The target is a homeodomain-like domain-containing protein from Streptomyces, and the sequence used may be just one domain of it.

Target sequence: MIEEEVQRVVDAVNAVRVIEDPERRGRAITQLLKAQSEGEPDLREERRRIVLDWRAEVPPVSFRVIATRLGVSLGTVQDIVRGHSGPWGNRRKPKKGEAEPEAPEGA

Its site comprises Arg55, Phe63, Arg64, Val65, Leu74, Gln78, Val81 and Arg82, all in helices, plus Ser62 in a loop. A 68-residue minibinder faces it with helices 2 and 3.

Starting binder: SGEFRRRVLREFRDVLANGTLDEAGRAFKRALRETEQASSLTEAEKNVVVDRIFGLYLERLAEAEAAQ

A model of the two together, with the target as the first chain:
Amino acid sequence: MIEEEVQRVVDAVNAVRVIEDPERRGRAITQLLKAQSEGEPDLREERRRIVLDWRAEVPPVSFRVIATRLGVSLGTVQDIVRGHSGPWGNRRKPKKGEAEPEAPEGA
Amino acid sequence: SGEFRRRVLREFRDVLANGTLDEAGRAFKRALRETEQASSLTEAEKNVVVDRIFGLYLERLAEAEAAQ
């Protein structure tokens, strides 16, 4: 299931792709890619904070349940938690596709 | 299940102590797969074992980062 707010983003992206004038379309795509790149660290940090808050509950939400809630693999949960665990975590680049192929999706 | 948990965790700890980070990563995935596939464990037991596997691995990763 895709969240309604996310569907609106997808729709806006698709609207950019059908801009008739190639110069305008190219500029809009470039702006979109820049905005996504600049916003990604904050989104990843927010997702990590949500996971850490679940782990801080009493009792903690298990990692298997976290994976189910987010719709990701346990490997992706590991990546989420690790991304903020050391001196390098605040600026970690996205791992393209690697976490999804390891989908031990829980039970 | 106590026997399963002790064996899986002992084997994983051994790799964490003696192996490279690459070996630890492979052992992490193997331990998770074995736990998910263990027909003798309830879902609640799998939750506990997976949480422990995660904790050990994250500690190992933190040690490696601190050593840089």

All structures and changes in binding described here are computed, not measured. Edited residues always belong to the binder, and each mutant is built from and compared with the current lead, initially the starting binder.

## Mutant 1

Q: Gly55, in binder helix 3, has no steady contact with the target. What does Gly55→Glu do?

A: The mutant comes out ahead in the prediction and becomes the current lead. The pose shifts, and Glu55 forms a salt bridge with the target's Arg55. Pairing opposite charges probably helps, and glutamate also suits a helix better than glycine does.

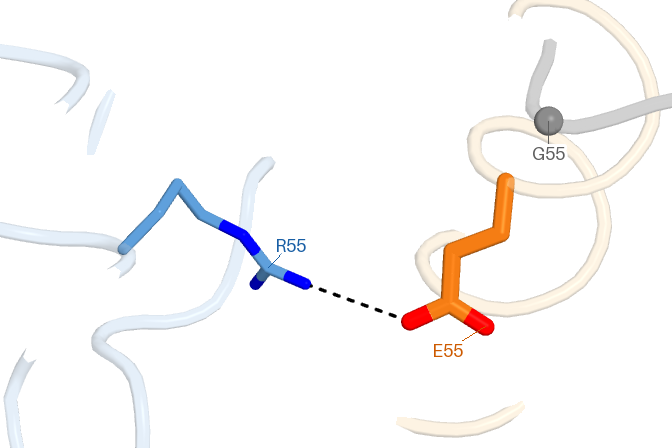
Gly55→Glu beside target Arg55, with the old side chain gray, the new one orange and target residues blue. Dashes in these pictures mark polar contacts in a single prediction; the text follows the consensus of the predictions, so the two can differ.

## Mutant 2

Q: Asn47, in helix 3, lies against target Ser62 and Arg64 and hydrogen-bonds to the latter. How does Asn47→Trp fare?

A: It is predicted to bind far worse. Trp47 rests on target Arg64 and Leu74 in a shifted pose. New contacts form with target Gln78 and Val81, but binder Glu36 and Glu43 lose their salt bridges to Arg64. The bulky ring probably disrupts that polar cluster.

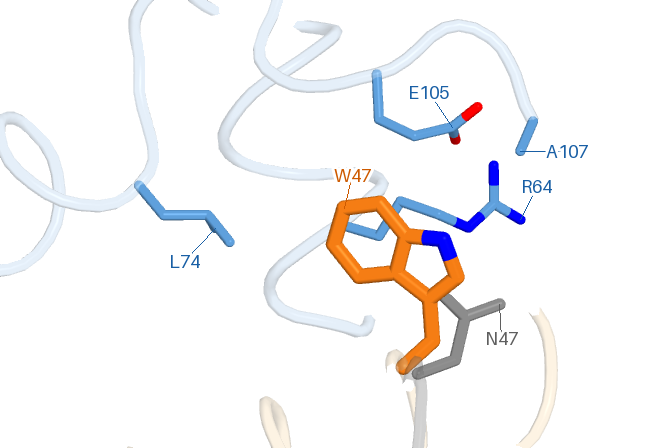
Asn47→Trp with target Arg64 and Leu74.

## Mutant 3

Q: Glu36 in helix 2 and Glu43 in helix 3 both form salt bridges with target Arg64, and Glu43 adds a backbone hydrogen bond. What follows from Glu36→Lys with Glu43→Asp?

A: Computed binding goes down. The binder shifts, and Asp43 keeps both links while Lys36 has no steady partner. Reversing a charge near arginine is a plausible cause, though the edits are not separated here.

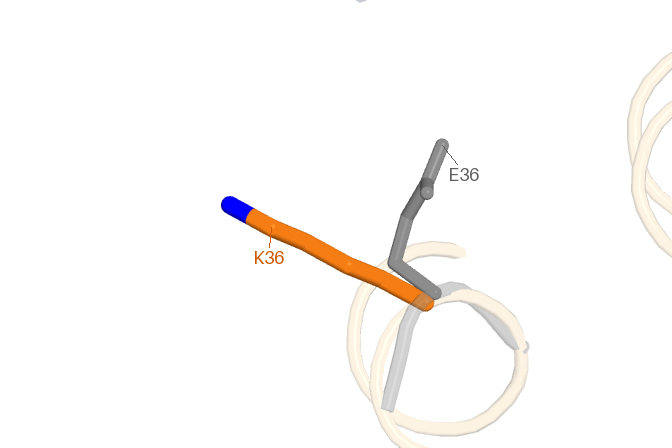
Glu36→Lys, with no target residue close enough to draw.

## Mutant 4

Q: In the current lead, Glu65 in helix 3 pairs with target Arg82 and Arg91, while the terminal Gln68 has no steady contact. What about Glu65→Asp with Gln68→Glu?

A: The prediction is essentially unchanged. In the shifted pose, Asp65 bridges only to Arg82, and Glu68 remains unpaired. A shorter acid seems adequate here, so Glu65 and Gln68 simply stay.

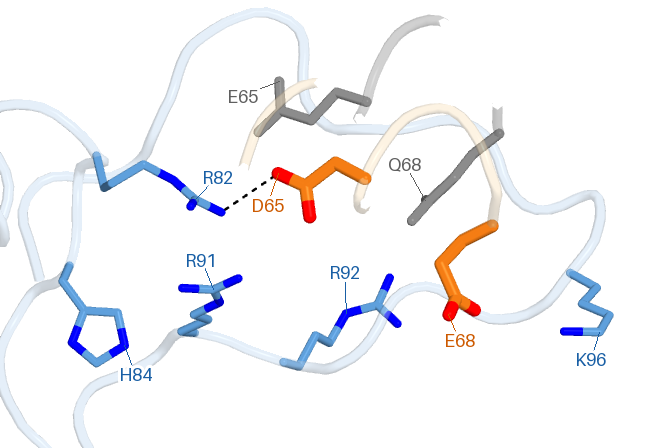
Glu65→Asp and Gln68→Glu with target Arg82, Arg91 and Arg92.

## Mutant 5

Q: Binder Glu55 pairs with target Arg55, and Leu58, a turn along the helix, touches target Val81 and Arg82. What do Glu55→Lys and Leu58→Val do together?

A: The modelled interaction gets much weaker. The binder moves, leaving Lys55 against Pro104 and Val58 against Pro101, near the end of the target chain. Charge repulsion and lost nonpolar contact could both contribute.

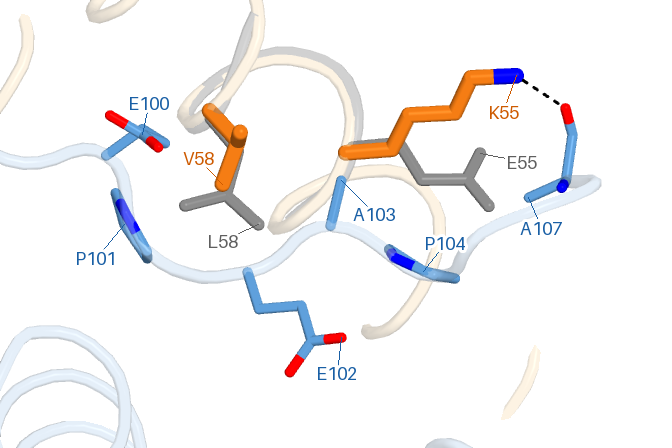
Glu55→Lys and Leu58→Val with target Pro101 and Pro104.

## Mutant 6

Q: Glu65 makes salt bridges with target Arg82 and Arg91. How does Glu65→Trp compare?

A: This mutant comes out behind in the prediction. The pose changes, and Trp65 leans on target Pro87 with neither bridge left. Since aspartate is tolerated in mutant 4, negative charge appears more useful here than a large ring.

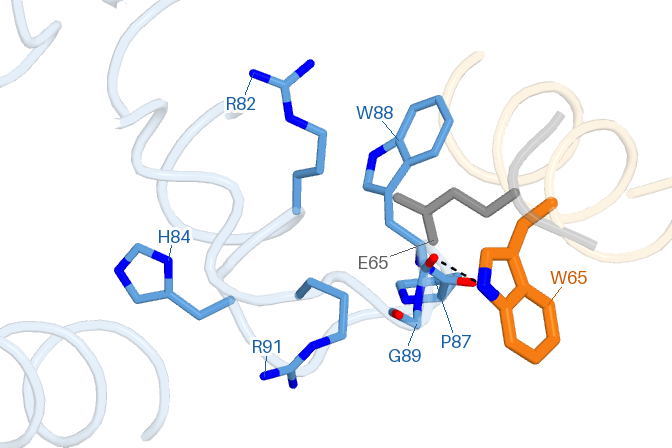
Glu65→Trp with target Arg82, Pro87 and Arg91.

## Mutant 7

Q: Asn47 touches target Ser62 and hydrogen-bonds to Arg64. What is the effect of Asn47→Asp?

A: Computed binding holds about level, and Asn47 stays. Despite a shift in pose, Asp47 touches the same residues and turns the hydrogen bond into a salt bridge. Arg64 already has two acidic partners, so a third may add little.

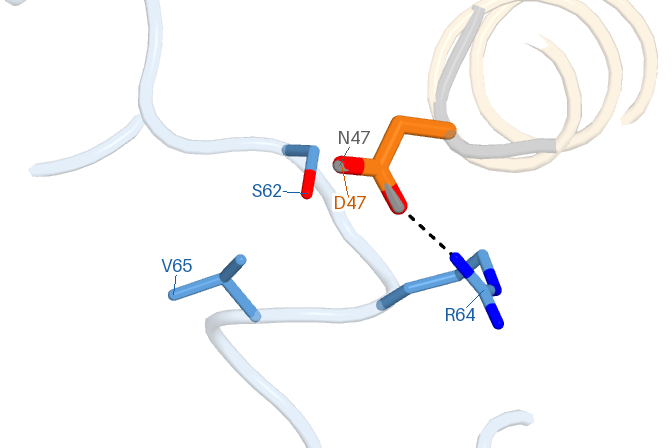
Asn47→Asp with target Ser62, Arg64 and Val65.

## Mutant 8

Q: Arg33, in helix 2, has no steady target contact, whereas Leu58 sits against target Val81 and Arg82. What comes of Arg33→Met with Leu58→Val?

A: The pair is predicted to bind worse. The pose shifts, and neither new residue keeps a steady contact. Valine may be too short to reach Val81, and it is less comfortable in a helix. This fits mutant 5, although Leu58→Val is made alone in neither case.

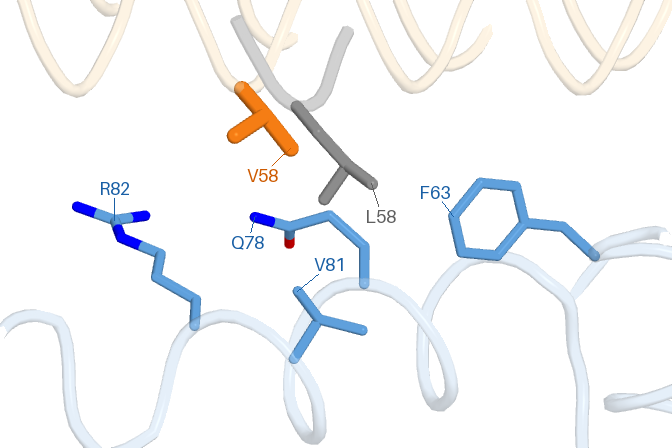
Leu58→Val with target Phe63, Gln78, Val81 and Arg82.

## Mutant 9

Q: Glu43 binds target Arg64. Asp51, in helix 3, pairs with target Arg55, touches Ser62 and Phe63, and hydrogen-bonds to the Phe63 backbone. What happens with Glu43→Met and Asp51→Gln?

A: Computed binding drops sharply. The binder cannot be placed reliably, so its new contacts are unknown. Removing acids that face two different arginines is a likely reason, but each edit's share is unclear.

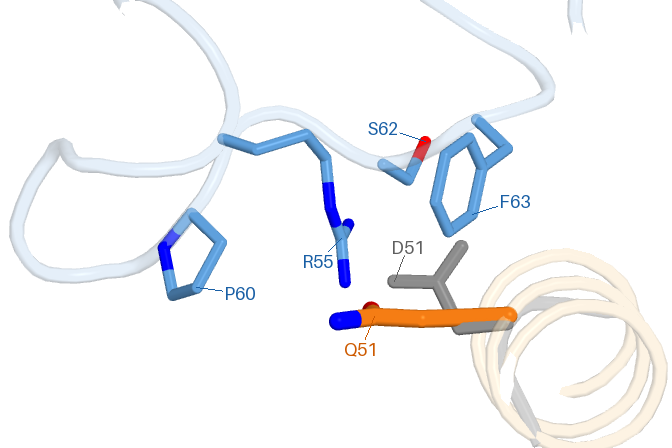
Asp51→Gln with target Arg55, Ser62 and Phe63.

## Mutant 10

Q: Lys46, in helix 3, lies against target Arg64. How does Lys46→Trp do?

A: It falls far behind in the prediction, with no trustworthy bound arrangement. A rigid ring may crowd Arg64 where a flexible lysine fits, though no contacts are available to confirm this.

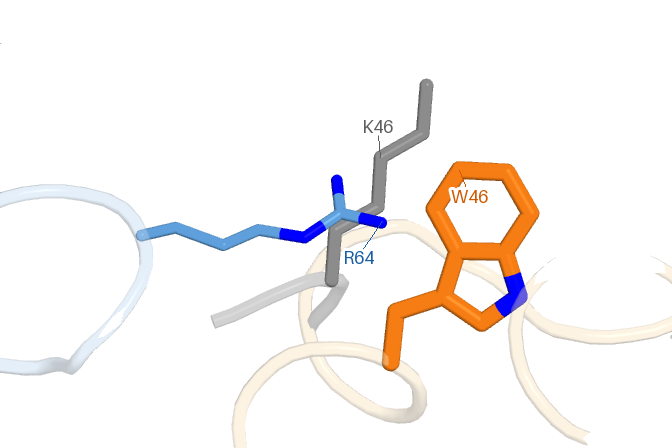
Lys46→Trp beside target Arg64.

## Mutant 11

Q: Phe54, in helix 3, nestles among target Phe63, Leu74, Val77 and Gln78, and neighbouring Glu55 pairs with target Arg55. What results from Phe54→Tyr with Glu55→Trp?

A: The mutant is predicted to bind much worse, and its placement is uncertain. Tyrosine brings a hydroxyl to a largely nonpolar patch, while tryptophan cannot form the salt bridge. Either or both could be responsible.

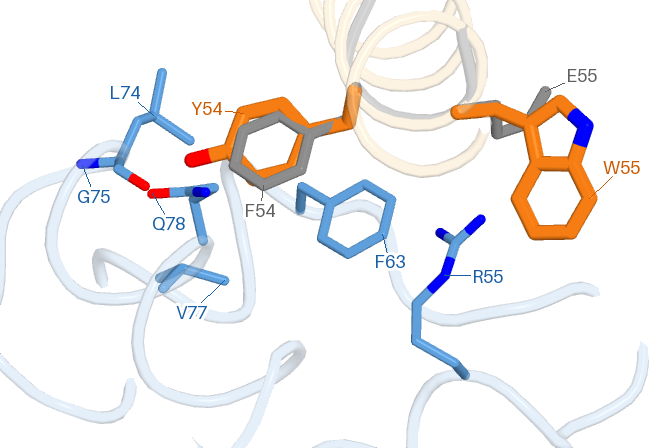
Phe54→Tyr and Glu55→Trp with target Arg55, Phe63, Leu74 and Gln78.

## Mutant 12

Q: Phe54 contacts target Phe63, Leu74, Val77 and Gln78. What does Phe54→Leu do?

A: The modelled interaction stays about as strong, and the current lead stands. Leu54 keeps all those partners except Val77. As the binder shifts, its Leu58 gains contact with Gln78 and its Phe28 loses it. The patch apparently does not require an aromatic ring.

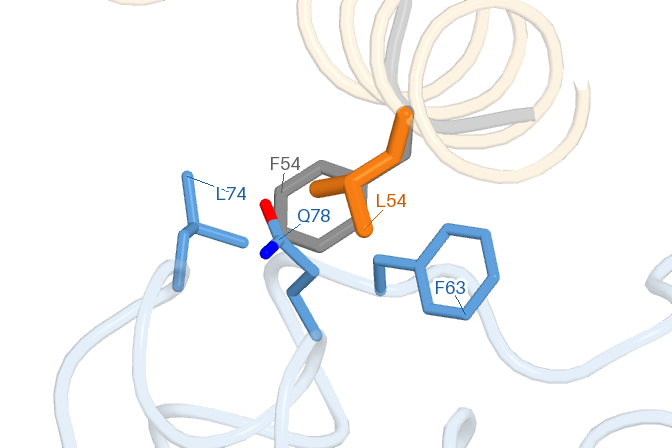
Phe54→Leu with target Phe63, Leu74 and Gln78.

## Mutant 13

Q: Glu43 engages target Arg64, and Leu61, in helix 3, rests on target Arg82. How do Glu43→Asp and Leu61→Ile fare?

A: Computed binding hardly changes, so neither edit is kept. Both residues retain their contacts in a shifted pose, and binder Glu36 now also touches target Leu74. The tolerance of Asp43 here hints that Lys36 is the larger problem in mutant 3.

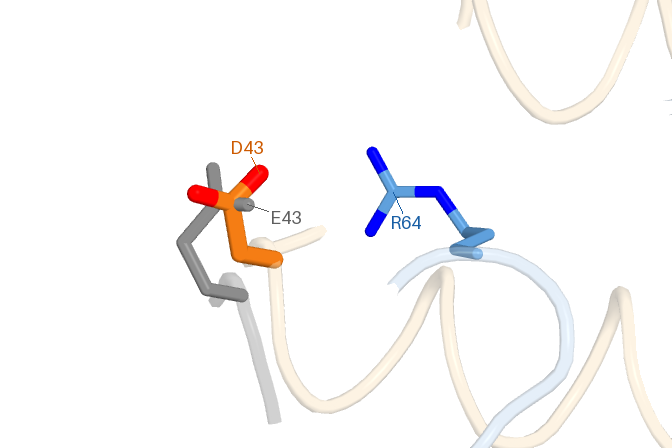
Glu43→Asp beside target Arg64.

## Mutant 14

Q: Phe54 covers the patch around target Phe63, and Tyr57, in helix 3, lies against target Gln78. What about Phe54→His with Tyr57→His?

A: The modelled interaction gets weaker. In the altered pose, His54 loses Val77 but hydrogen-bonds to the target's Leu74 backbone and Gln78, and His57 also bonds to Gln78. These bonds may not repay the cost of taking polar rings out of water.

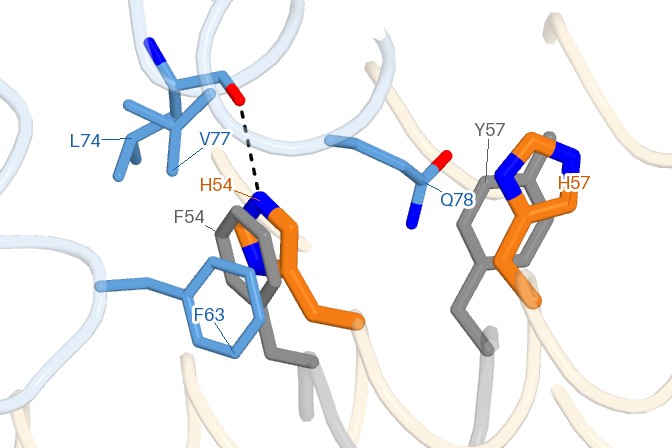
Phe54→His and Tyr57→His with target Phe63, Leu74, Val77 and Gln78.

## Mutant 15

Q: Lys29, in helix 2, only grazes target Pro104. What does Lys29→Phe do?

A: The mutant comes out far behind in the prediction, without a dependable pose. Lysine's slight contact does not explain so large a loss.

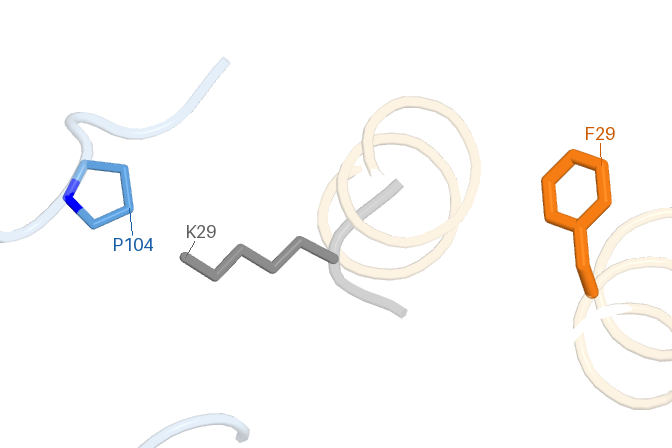
Lys29→Phe beside target Pro104.

## Mutant 16

Q: Phe28, in helix 2, touches target Gln78, while Phe54 meets Phe63, Leu74, Val77 and Gln78. What follows from Phe28→Val with Phe54→Met?

A: The pair is predicted to bind better, and this mutant becomes the current lead. Val28 has no steady contact, and Met54 touches just Phe63 and Gln78 in a shifted pose. Smaller side chains may let the helices settle more comfortably, but the contacts do not explain the gain, and neither edit can be credited alone.

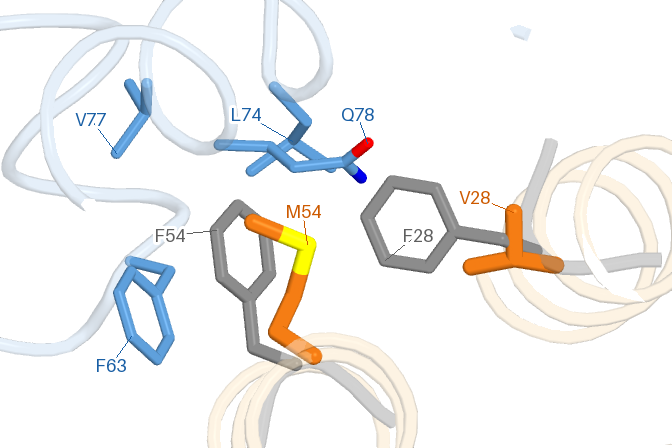
Phe28→Val and Phe54→Met with target Phe63, Leu74, Val77 and Gln78.

## Mutant 17

Q: In the current lead, Lys46 lies against target Arg64, while Asn47 touches Ser62 and hydrogen-bonds to Arg64. How do Lys46→Ala and Asn47→Asp compare?

A: Computed binding declines. After a shift, Ala46 scarcely reaches Arg64, and Asp47 forms a salt bridge with it but loses Ser62. Asn47→Asp alone makes little difference in the earlier lead, so losing lysine's long side chain may be the cause.

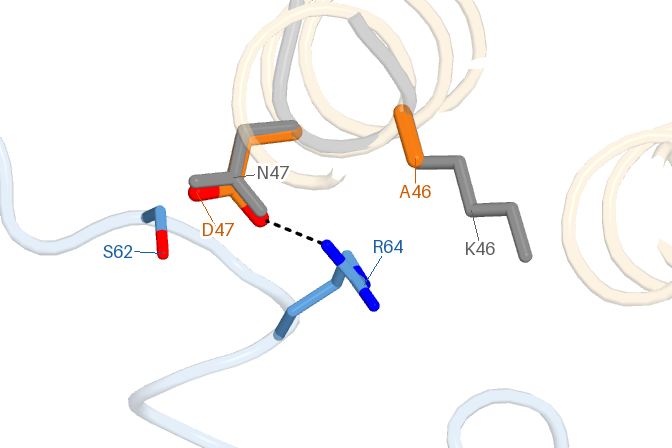
Lys46→Ala and Asn47→Asp with target Ser62 and Arg64.

## Mutant 18

Q: Leu61 rests on target Arg82. What is the effect of Leu61→Phe?

A: The modelled interaction becomes far weaker, and no reliable placement emerges. Isoleucine is tolerated in mutant 13, so the larger ring may simply not fit.

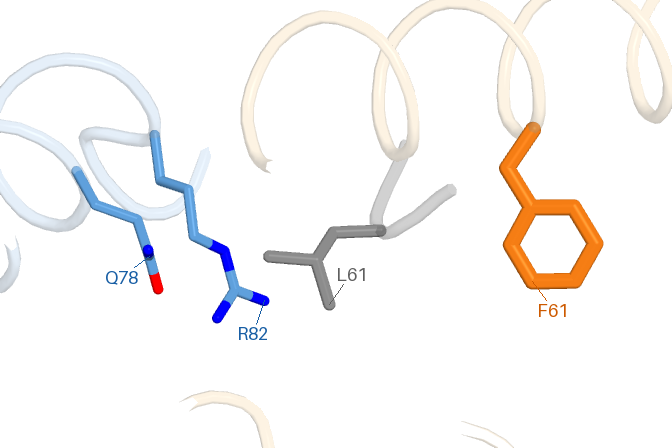
Leu61→Phe with target Gln78 and Arg82.

## What the predictions favor

The best design overall is mutant 16, which carries Phe28→Val, Phe54→Met and Gly55→Glu. It is predicted to bind better than the starting binder, and its interface is modelled with confidence.

Final binder: SGEFRRRVLREFRDVLANGTLDEAGRAVKRALRETEQASSLTEAEKNVVVDRIMELYLERLAEAEAAQ

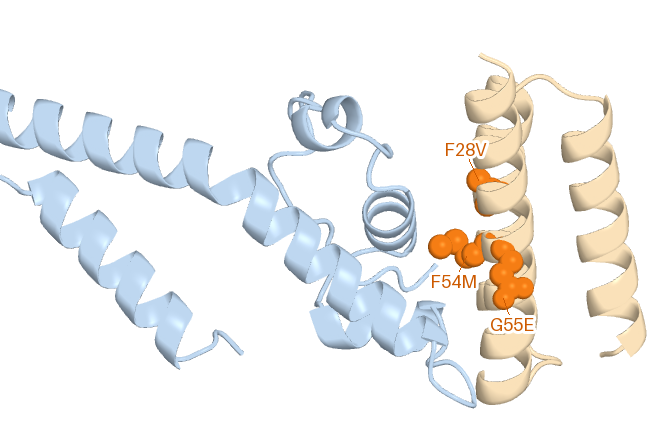
The whole final complex, with the target pale blue, the binder pale orange and side chains that differ from the start as orange spheres.

The predictions favor acids facing this target's arginines: binder Glu36 and Glu43 at Arg64, Asp51 and Glu55 at Arg55, and Glu65 at Arg82. Aspartate appears acceptable at 43 and 65. Beside Arg64, they favor keeping Lys46 and a small polar residue, asparagine or aspartate, at 47.

Between these charged groups, they favor moderately sized nonpolar side chains. Binder Leu32 and Val50 meet target Leu74, Leu58 meets Val81 and Arg82, and leucine or isoleucine at 61 meets Arg82. Position 54, against target Phe63, accepts phenylalanine or leucine, with methionine favored in combination with Val28. Binder Tyr57 lies against target Gln78.

The edits to avoid, according to the predictions, are large aromatic rings at 29, 46, 47, 61 and 65. Combinations that remove or reverse the interface acids, shorten Lys46 or Leu58, or put polar rings at 54 also fare worse.